Swapping side chains in an antibody against a YCII-related protein

The target was a YCII-related domain-containing protein from Pseudomonadota, possibly one domain of a longer chain. Its binding site joined a helical surface, bearing both charged and small nonpolar side chains, to a beta strand and nearby loops.

Target sequence: MFVVSMAMTGQMDKAKAHMAGHNAWVKQGVDDGVFVLVGNLKPGPGGCLFAVNVDREALDARIATDPFVSEGIVAVEVTETVIHTADKNLQFLEGK

Starting antibody Fv: VH: EVQLVQSGAEVKKPGESLKISCRGSGYSSAYSIIGWVRQMPGKGLEWMGIIFLGDSRARYSPSFQGQVTISADKSINTAYLQWSSLKASDTAMYYCARFSPVISRGSEQPSYWGQGTLVTVSS VL: DIQMTQSPSSLSASVGDRVTITCRASQSISNLLNWYQQKPGKTPKLLIYAASRLQSGVPSRFSGSGSGTDFTLTISSLQPEDFATYYCQQYLSLSSISFGQGTKVEIK

In silico complex, binder last:
Amino acid sequence: MFVVSMAMTGQMDKAKAHMAGHNAWVKQGVDDGVFVLVGNLKPGPGGCLFAVNVDREALDARIATDPFVSEGIVAVEVTETVIHTADKNLQFLEGK
Amino acid sequence: EVQLVQSGAEVKKPGESLKISCRGSGYSSAYSIIGWVRQMPGKGLEWMGIIFLGDSRARYSPSFQGQVTISADKSINTAYLQWSSLKASDTAMYYCARFSPVISRGSEQPSYWGQGTLVTVSS
Amino acid sequence: DIQMTQSPSSLSASVGDRVTITCRASQSISNLLNWYQQKPGKTPKLLIYAASRLQSGVPSRFSGSGSGTDFTLTISSLQPEDFATYYCQQYLSLSSISFGQGTKVEIK
């Protein structure tokens, strides 16, 4: 599993112009079974994604197609982890 | 293992065309982003442009716009750099590099460069 | 386009010296800056990423600092193997990536 944080770089005008493309990119990742959780950073602004079923190279390639990344709207950091224990409703994440 | 393997060295004359290649291996993603970098003899690194293999969309540094063509064949995970008419000033080492905008919170950041293709253009 | 102004263009130093190389961006690039080392006939090697993070396998005598427009690479105690050319690279936007002009570090 990868925990992905997206912090704003201060390009707010570009963020507004690219919001629809970013939202479509997020939806595609969810529909592909890659993004299992999507949230907002607190404090904001910024986002957080939990990604599975990809290696680091595939994840990076996918992230690079986000308009927020390619246009310099966000800086992206990733932490790699393996899920040892999950709640009973999330057991499909164990070993991810 | 992730590798970028470039085509071999080229010796050309002014006015000839050339297409050099950069093939990725060790990963299966069609979304790779490949950059091309020129290094003239005894000079620094120069960014030429980038291509998104997923949609074959290329973007060029202003200095290289209209001077070269960057293209891709994502079915074989390969990027290309092409000249329609070489000049002696095109003599340089040409690198391809896979870029990641994703910052590792660990101690290892992916960084992948091809071995370089030496292009010599002389009369 | 974002210009990266790297200085000095070259320097001579002795083994054990503290070496400082700077890059200045023409606009804010946040922390989206890499430092590379290149030896003659070799591919560039990543030293520092995200302005300040040390790449795996790189000696701890290398450090990076800065954010926004002003960035510094420091070698705390220069070693014989550190004689090379160093480049900064900004990547704020994937459509606009650029290198500094390079800094050649030579033995005194």

The prefixes H: and L: mark the antibody's heavy and light chains, and target residues have no prefix. Numbering is sequential along each chain, not by an antibody scheme. All structures, and all gains, losses and ties in binding, were computed rather than measured.

In the starting model, the third heavy-chain loop, CDR-H3, lay along the target's strand. H:Ile103 and H:Arg105 paired with its backbone, while H:Val102 nestled against Asp60, Ile63, Val76 and Val78. The light chain reached Thr9 and residues from Ala64 to Glu77. Each trial was built on, and compared with, the best design so far, called the working design.

Trial 1 changed H:arginine 98 to glutamate, H:valine 102 to serine and L:serine 95 to arginine, and predicted binding was far weaker. The variant could not be placed reliably on the target. An acid at H:98 may have repelled Glu57, and serine may have filled valine's largely nonpolar niche poorly, but no swap could be blamed individually.

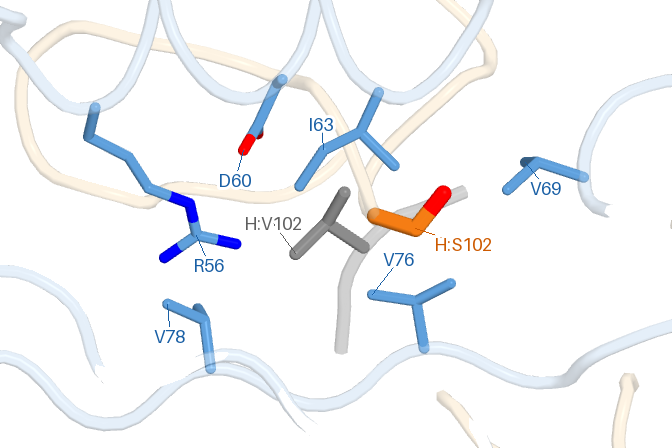
H:valine 102 to serine, laid onto the earlier pose near Asp60, Ile63, Val76 and Val78, with the old side chain gray, the new one orange and target residues blue. Throughout, dashed lines are the polar contacts of just the one model drawn; the discussion ignores those that don't recur across predictions.

Trial 2 swapped H:serine 100 to isoleucine, and the variant was predicted to bind much more weakly. This CDR-H3 serine had hydrogen-bonded to Asp60. Isoleucine still touched the aspartate but had no hydroxyl to offer, probably leaving a charge crowded by hydrocarbon.

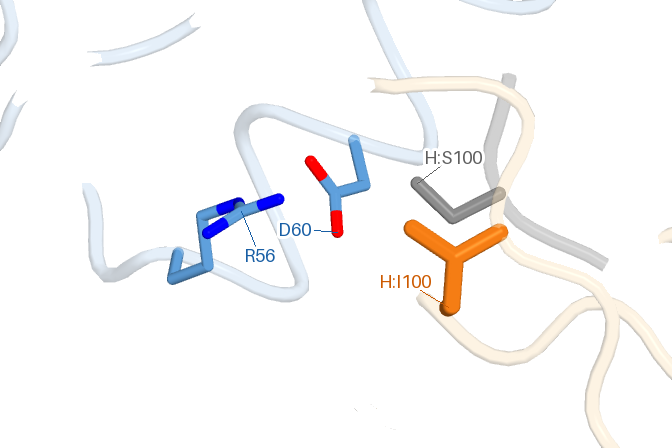
H:serine 100 to isoleucine, with Arg56 and Asp60.

In trial 3, H:serine 29 to threonine left predicted binding about the same. Neither residue made a lasting contact with the target from this CDR-H1 position.

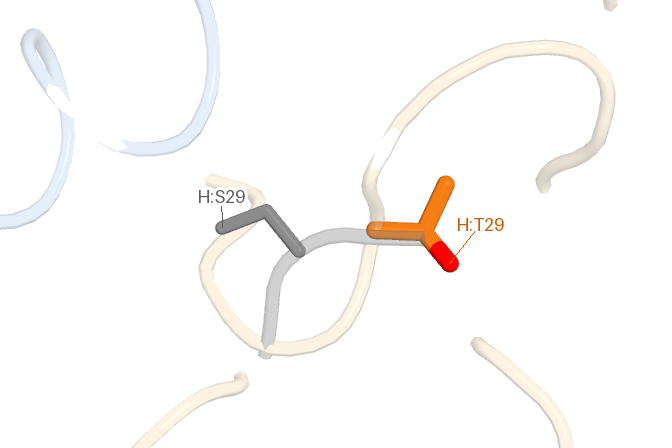
H:serine 29 to threonine, with the old binder laid onto the new pose and no target residue nearby.

Trial 4 changed L:asparagine 31 to tyrosine, and predicted binding was stronger. The asparagine, in CDR-L1, had only grazed Ala75. Tyrosine rested against Ala75 and Glu77 and hydrogen-bonded to the latter, so its long ring and polar tip apparently suited a small nonpolar residue near an acid. The swap entered the working design.

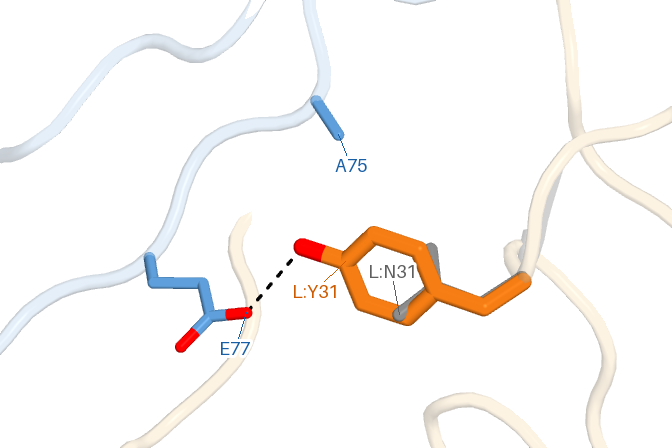
L:asparagine 31 to tyrosine, with Ala75 and Glu77.

Trial 5 combined H:proline 110 to serine, L:leucine 92 to methionine and L:serine 95 to leucine. Predicted binding was much weaker. Proline's contact with Arg56 and L:Leu92's with Gly72 disappeared, as did hydrogen bonds from H:Val102 and H:Ser104 to Arg56 and from L:Leu94 to Ser70. New contacts with Ser70, from L:Leu95 and L:Ser93, apparently could not compensate.

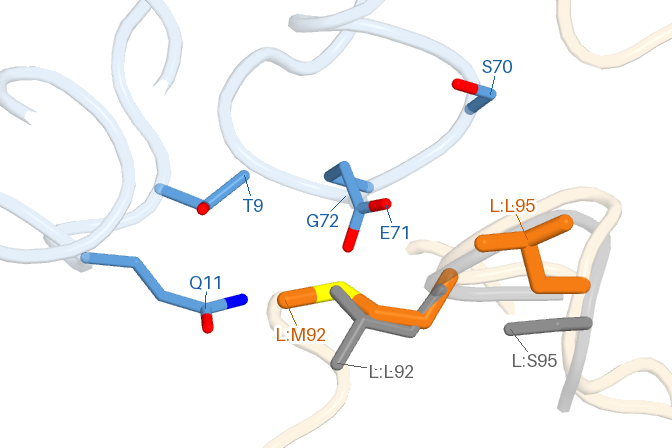
L:leucine 92 to methionine and L:serine 95 to leucine, with Thr9, Ser70 and Gly72.

Trial 6, L:serine 93 to glycine, made little difference to predicted binding. This CDR-L3 serine had leaned on Glu71, whereas glycine only skimmed Val69 through Gly72, suggesting that the side chain contributed little. The swap was not kept.

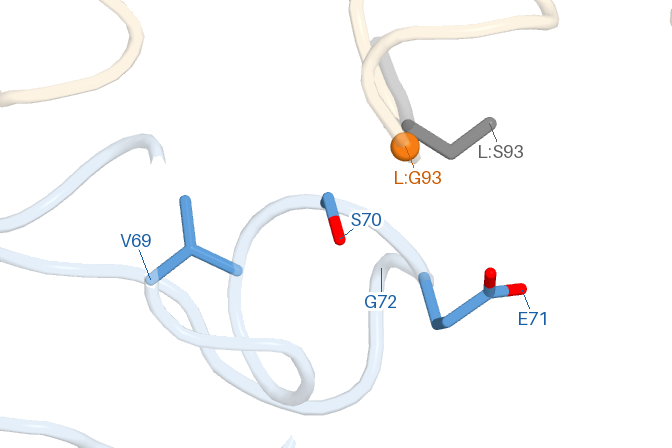
L:serine 93 to glycine, with Val69, Ser70, Glu71 and Gly72.

With H:serine 29 to histidine in trial 7, predicted binding held steady. Like threonine before it, the larger histidine found no consistent partner on the target.

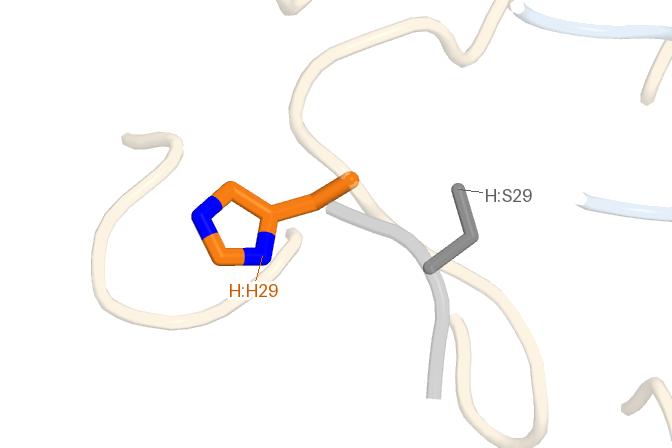
H:serine 29 to histidine, with the old binder laid onto the new pose and no target residue nearby.

Trial 8 swapped H:tyrosine 112 to methionine, and predicted binding was essentially unchanged. The tyrosine, at the end of CDR-H3, had merely brushed Glu57, so losing that touch presumably cost little.

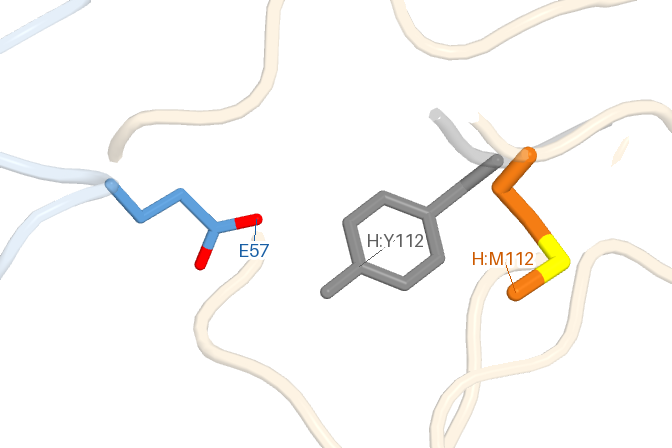
H:tyrosine 112 to methionine, with Glu57.

Trial 9 changed H:glycine 106 to asparagine, and the variant was predicted to bind more tightly. Glycine had made no stable contact. Asparagine lay against Thr79 and hydrogen-bonded to the backbone of Glu80, which probably helped by extending CDR-H3's hold along the strand. An amide suits exposed backbone because it can both donate and accept hydrogen bonds. This swap was carried forward.

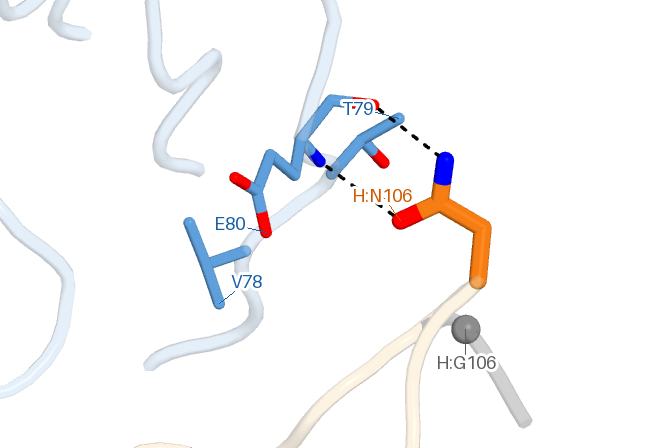
H:glycine 106 to asparagine, with Val78, Thr79 and Glu80.

Trial 10 joined H:tyrosine 27 to glutamine with H:phenylalanine 52 to glutamine and L:leucine 32 to aspartate. Predicted binding was far weaker. The tyrosine had touched Glu57, the phenylalanine Ala64 and Thr65, and the leucine Ala75. Polar replacements plausibly suited the alanines poorly, but no dependable model of the complex emerged to check this.

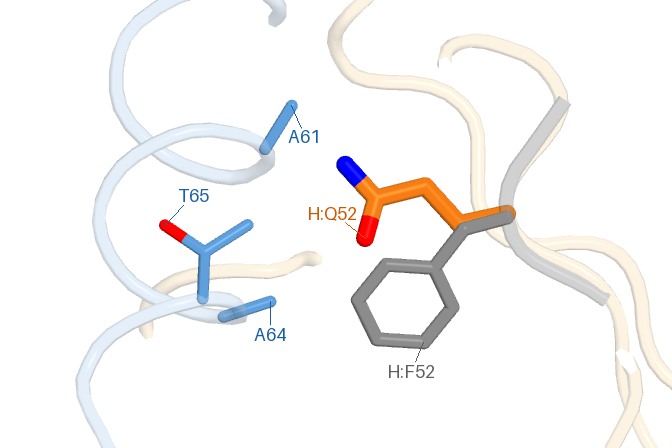
H:phenylalanine 52 to glutamine, laid onto the earlier pose near Ala61, Ala64 and Thr65.

In trial 11, H:proline 110 to tyrosine left predicted binding much as it was. Tyrosine preserved this CDR-H3 position's contact with Arg56 and also reached Glu57. H:Val102 lost its hydrogen bond to Arg56, perhaps offset by new ones from H:Ser107 to Arg56 and H:Ser28 to Glu57. The working design kept proline.

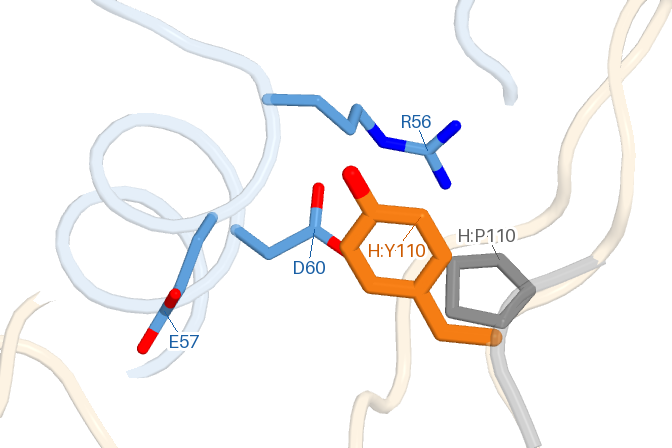
H:proline 110 to tyrosine, with Arg56, Glu57 and Asp60.

Trial 12 changed H:arginine 98 to lysine, H:proline 101 to tyrosine and L:leucine 32 to phenylalanine. The variant was predicted to bind far more weakly. The working design's salt bridge from H:Arg98 to Glu57 vanished, along with proline's packing against Ala64 and Val69. Phenylalanine still met Ala75, but light-chain contacts with Thr9 were lost. The larger rings may have shifted the fit, though their effects were not isolated.

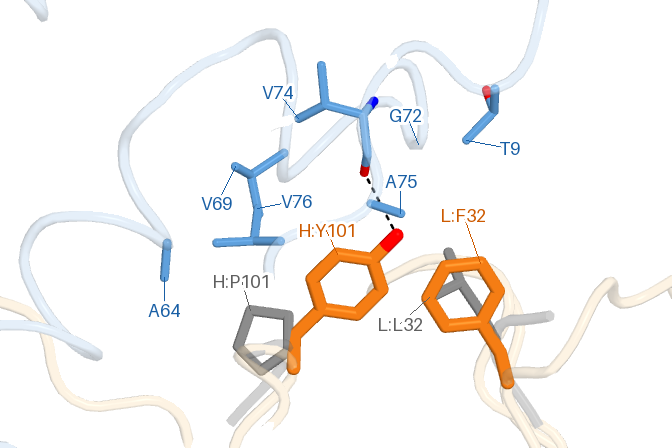
H:proline 101 to tyrosine and L:leucine 32 to phenylalanine, with Ala64, Val69, Ala75 and Val76.

Trial 13 combined H:phenylalanine 52 to valine, L:tyrosine 91 to phenylalanine and L:serine 93 to glycine. Predicted binding was stronger, and all three were kept. In CDR-H2, valine met Ala61 instead of Ala64 and Thr65. H:Ile33 gained packing against Asp60 and H:Asp55 against Thr65, while H:Ser100 and H:Pro101 gave some up. The smaller side chain may have let the heavy chain resettle on the helix. L:91 had no steady contact before or after, and the glycine alone had been neutral, but valine was never tested separately, so the credit belonged to the set.

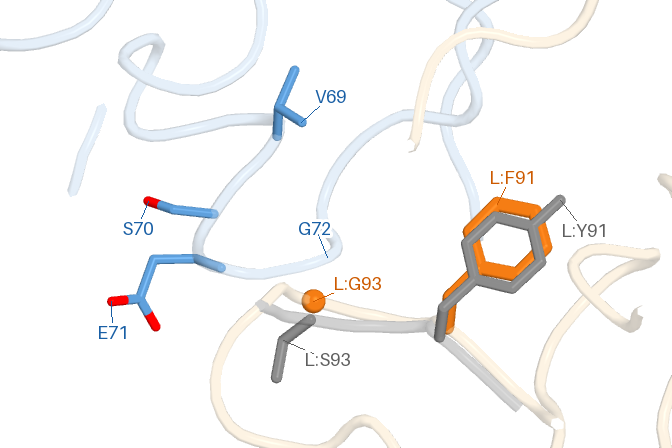
L:serine 93 to glycine and L:tyrosine 91 to phenylalanine, with Val69, Ser70, Glu71 and Gly72.

Trial 14 swapped H:arginine 98 to lysine, H:proline 101 to valine and H:serine 104 to glycine, giving weaker predicted binding. This time lysine preserved the salt bridge with Glu57. However, valine scarcely reached Val69, glycine lacked serine's hydrogen bond to Arg56, and packing by H:Ile33, H:Val52 and H:Pro110 diminished. Any of these losses could have contributed.

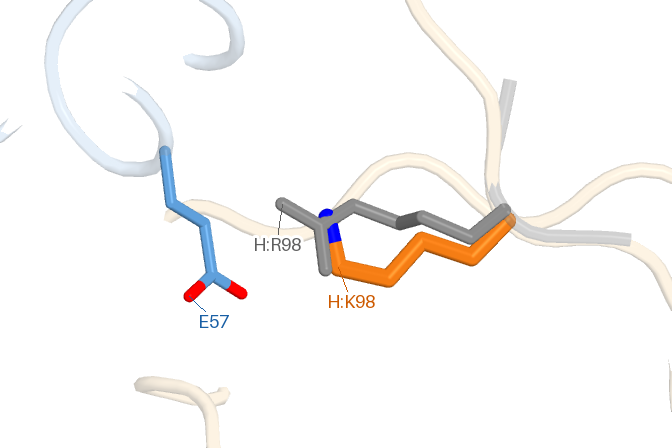
H:arginine 98 to lysine, with Glu57.

In trial 15, H:serine 100 to aspartate made predicted binding weaker. Aspartate formed a salt bridge with Arg56, but replaced the hydrogen bond to Asp60 with a close approach of two negative charges. The bridge may explain why the loss was smaller than with isoleucine.

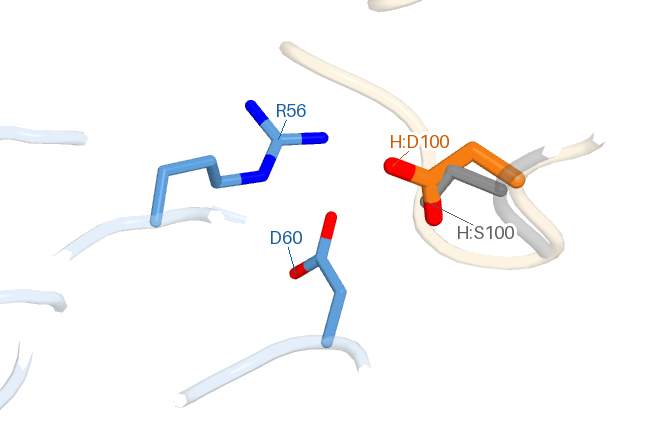
H:serine 100 to aspartate, with Arg56 and Asp60.

Trial 16 changed H:proline 110 to tryptophan, and the variant was predicted to bind much more weakly. Unlike proline and tyrosine, tryptophan failed to settle against Arg56, perhaps because its double ring did not fit. H:Ile33 came away from Ala61 and H:Asp55 from Thr65. H:Val102 also lost its bond to Arg56, although that loss had been tolerated with tyrosine.

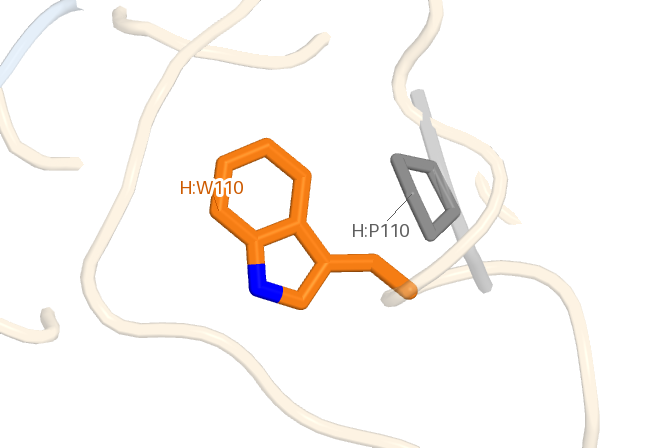
H:proline 110 to tryptophan, with the old binder laid onto the new pose and no target residue nearby.

Trial 17 combined H:isoleucine 103 to threonine, L:leucine 32 to isoleucine and L:arginine 53 to asparagine. Predicted binding was far weaker. The first two positions kept their contacts, but the neutral asparagine in CDR-L2 forfeited a salt bridge with Glu77. H:Arg105 also lost its backbone pairing with Val78, and H:Ser104 switched from Arg56 to Val78. Both the missing charge and the disturbed strand may have mattered.

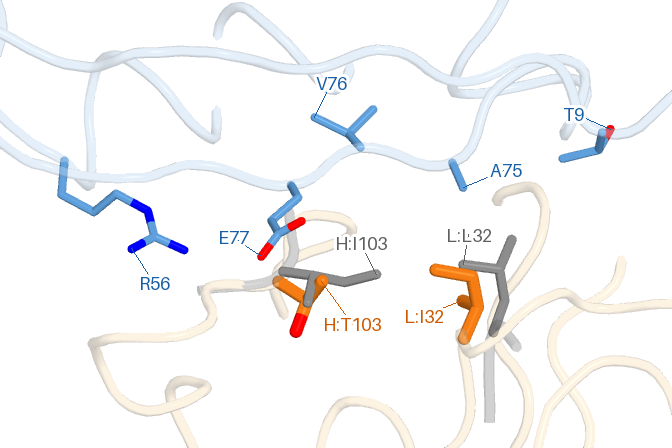
H:isoleucine 103 to threonine and L:leucine 32 to isoleucine, with Ala75, Val76 and Glu77.

Trial 18, H:arginine 57 to asparagine, had no appreciable effect on predicted binding and was not kept. Unlike L:Arg53, this CDR-H2 arginine had no regular partner on the target, and asparagine gained none.

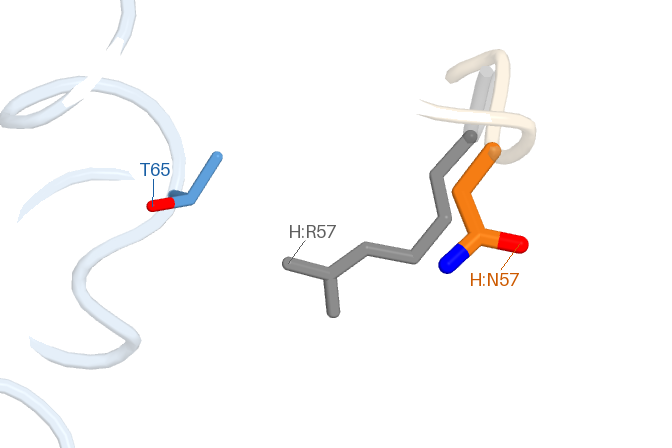
H:arginine 57 to asparagine, with Thr65.

The best design was therefore that of trial 13, which was predicted to bind far more tightly than the start. It carried H:Val52, H:Asn106, L:Tyr31, L:Phe91 and L:Gly93.

Final design: VH: EVQLVQSGAEVKKPGESLKISCRGSGYSSAYSIIGWVRQMPGKGLEWMGIIVLGDSRARYSPSFQGQVTISADKSINTAYLQWSSLKASDTAMYYCARFSPVISRNSEQPSYWGQGTLVTVSS VL: DIQMTQSPSSLSASVGDRVTITCRASQSISYLLNWYQQKPGKTPKLLIYAASRLQSGVPSRFSGSGSGTDFTLTISSLQPEDFATYYCQQFLGLSSISFGQGTKVEIK

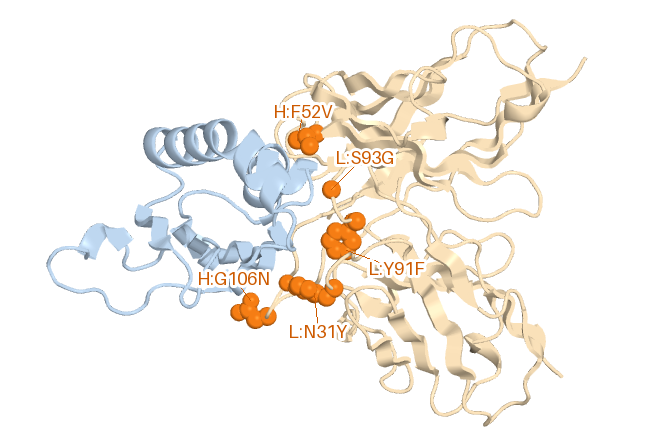
The final complex, with the target pale blue, the binder pale orange and side chains that differ from the start as orange spheres.

Along the target's strand, the predictions favored backbone pairing through H:Ile103 and H:Arg105, with a nonpolar valine at H:102. The clearest gains came from side chains that reached this strand and added both packing and a hydrogen bond, namely tyrosine at L:31 and asparagine at H:106. The favored designs also matched acids with positive charges, setting H:Arg98 against Glu57, and H:Arg105 and L:Arg53 against Glu77.

Over the helical surface, the predictions favored small hydroxyl-bearing residues at H:100 and H:104, proline at H:101, proline or tyrosine at H:110 and, with its companion swaps, valine at H:52. They disfavored isoleucine or aspartate at H:100 and tryptophan at H:110. Less certainly, because those swaps came in groups, they argued against removing paired charges or making nonpolar contacts polar. Swaps at H:29, H:57 and H:112, on or beyond the rim of the interface, offered little.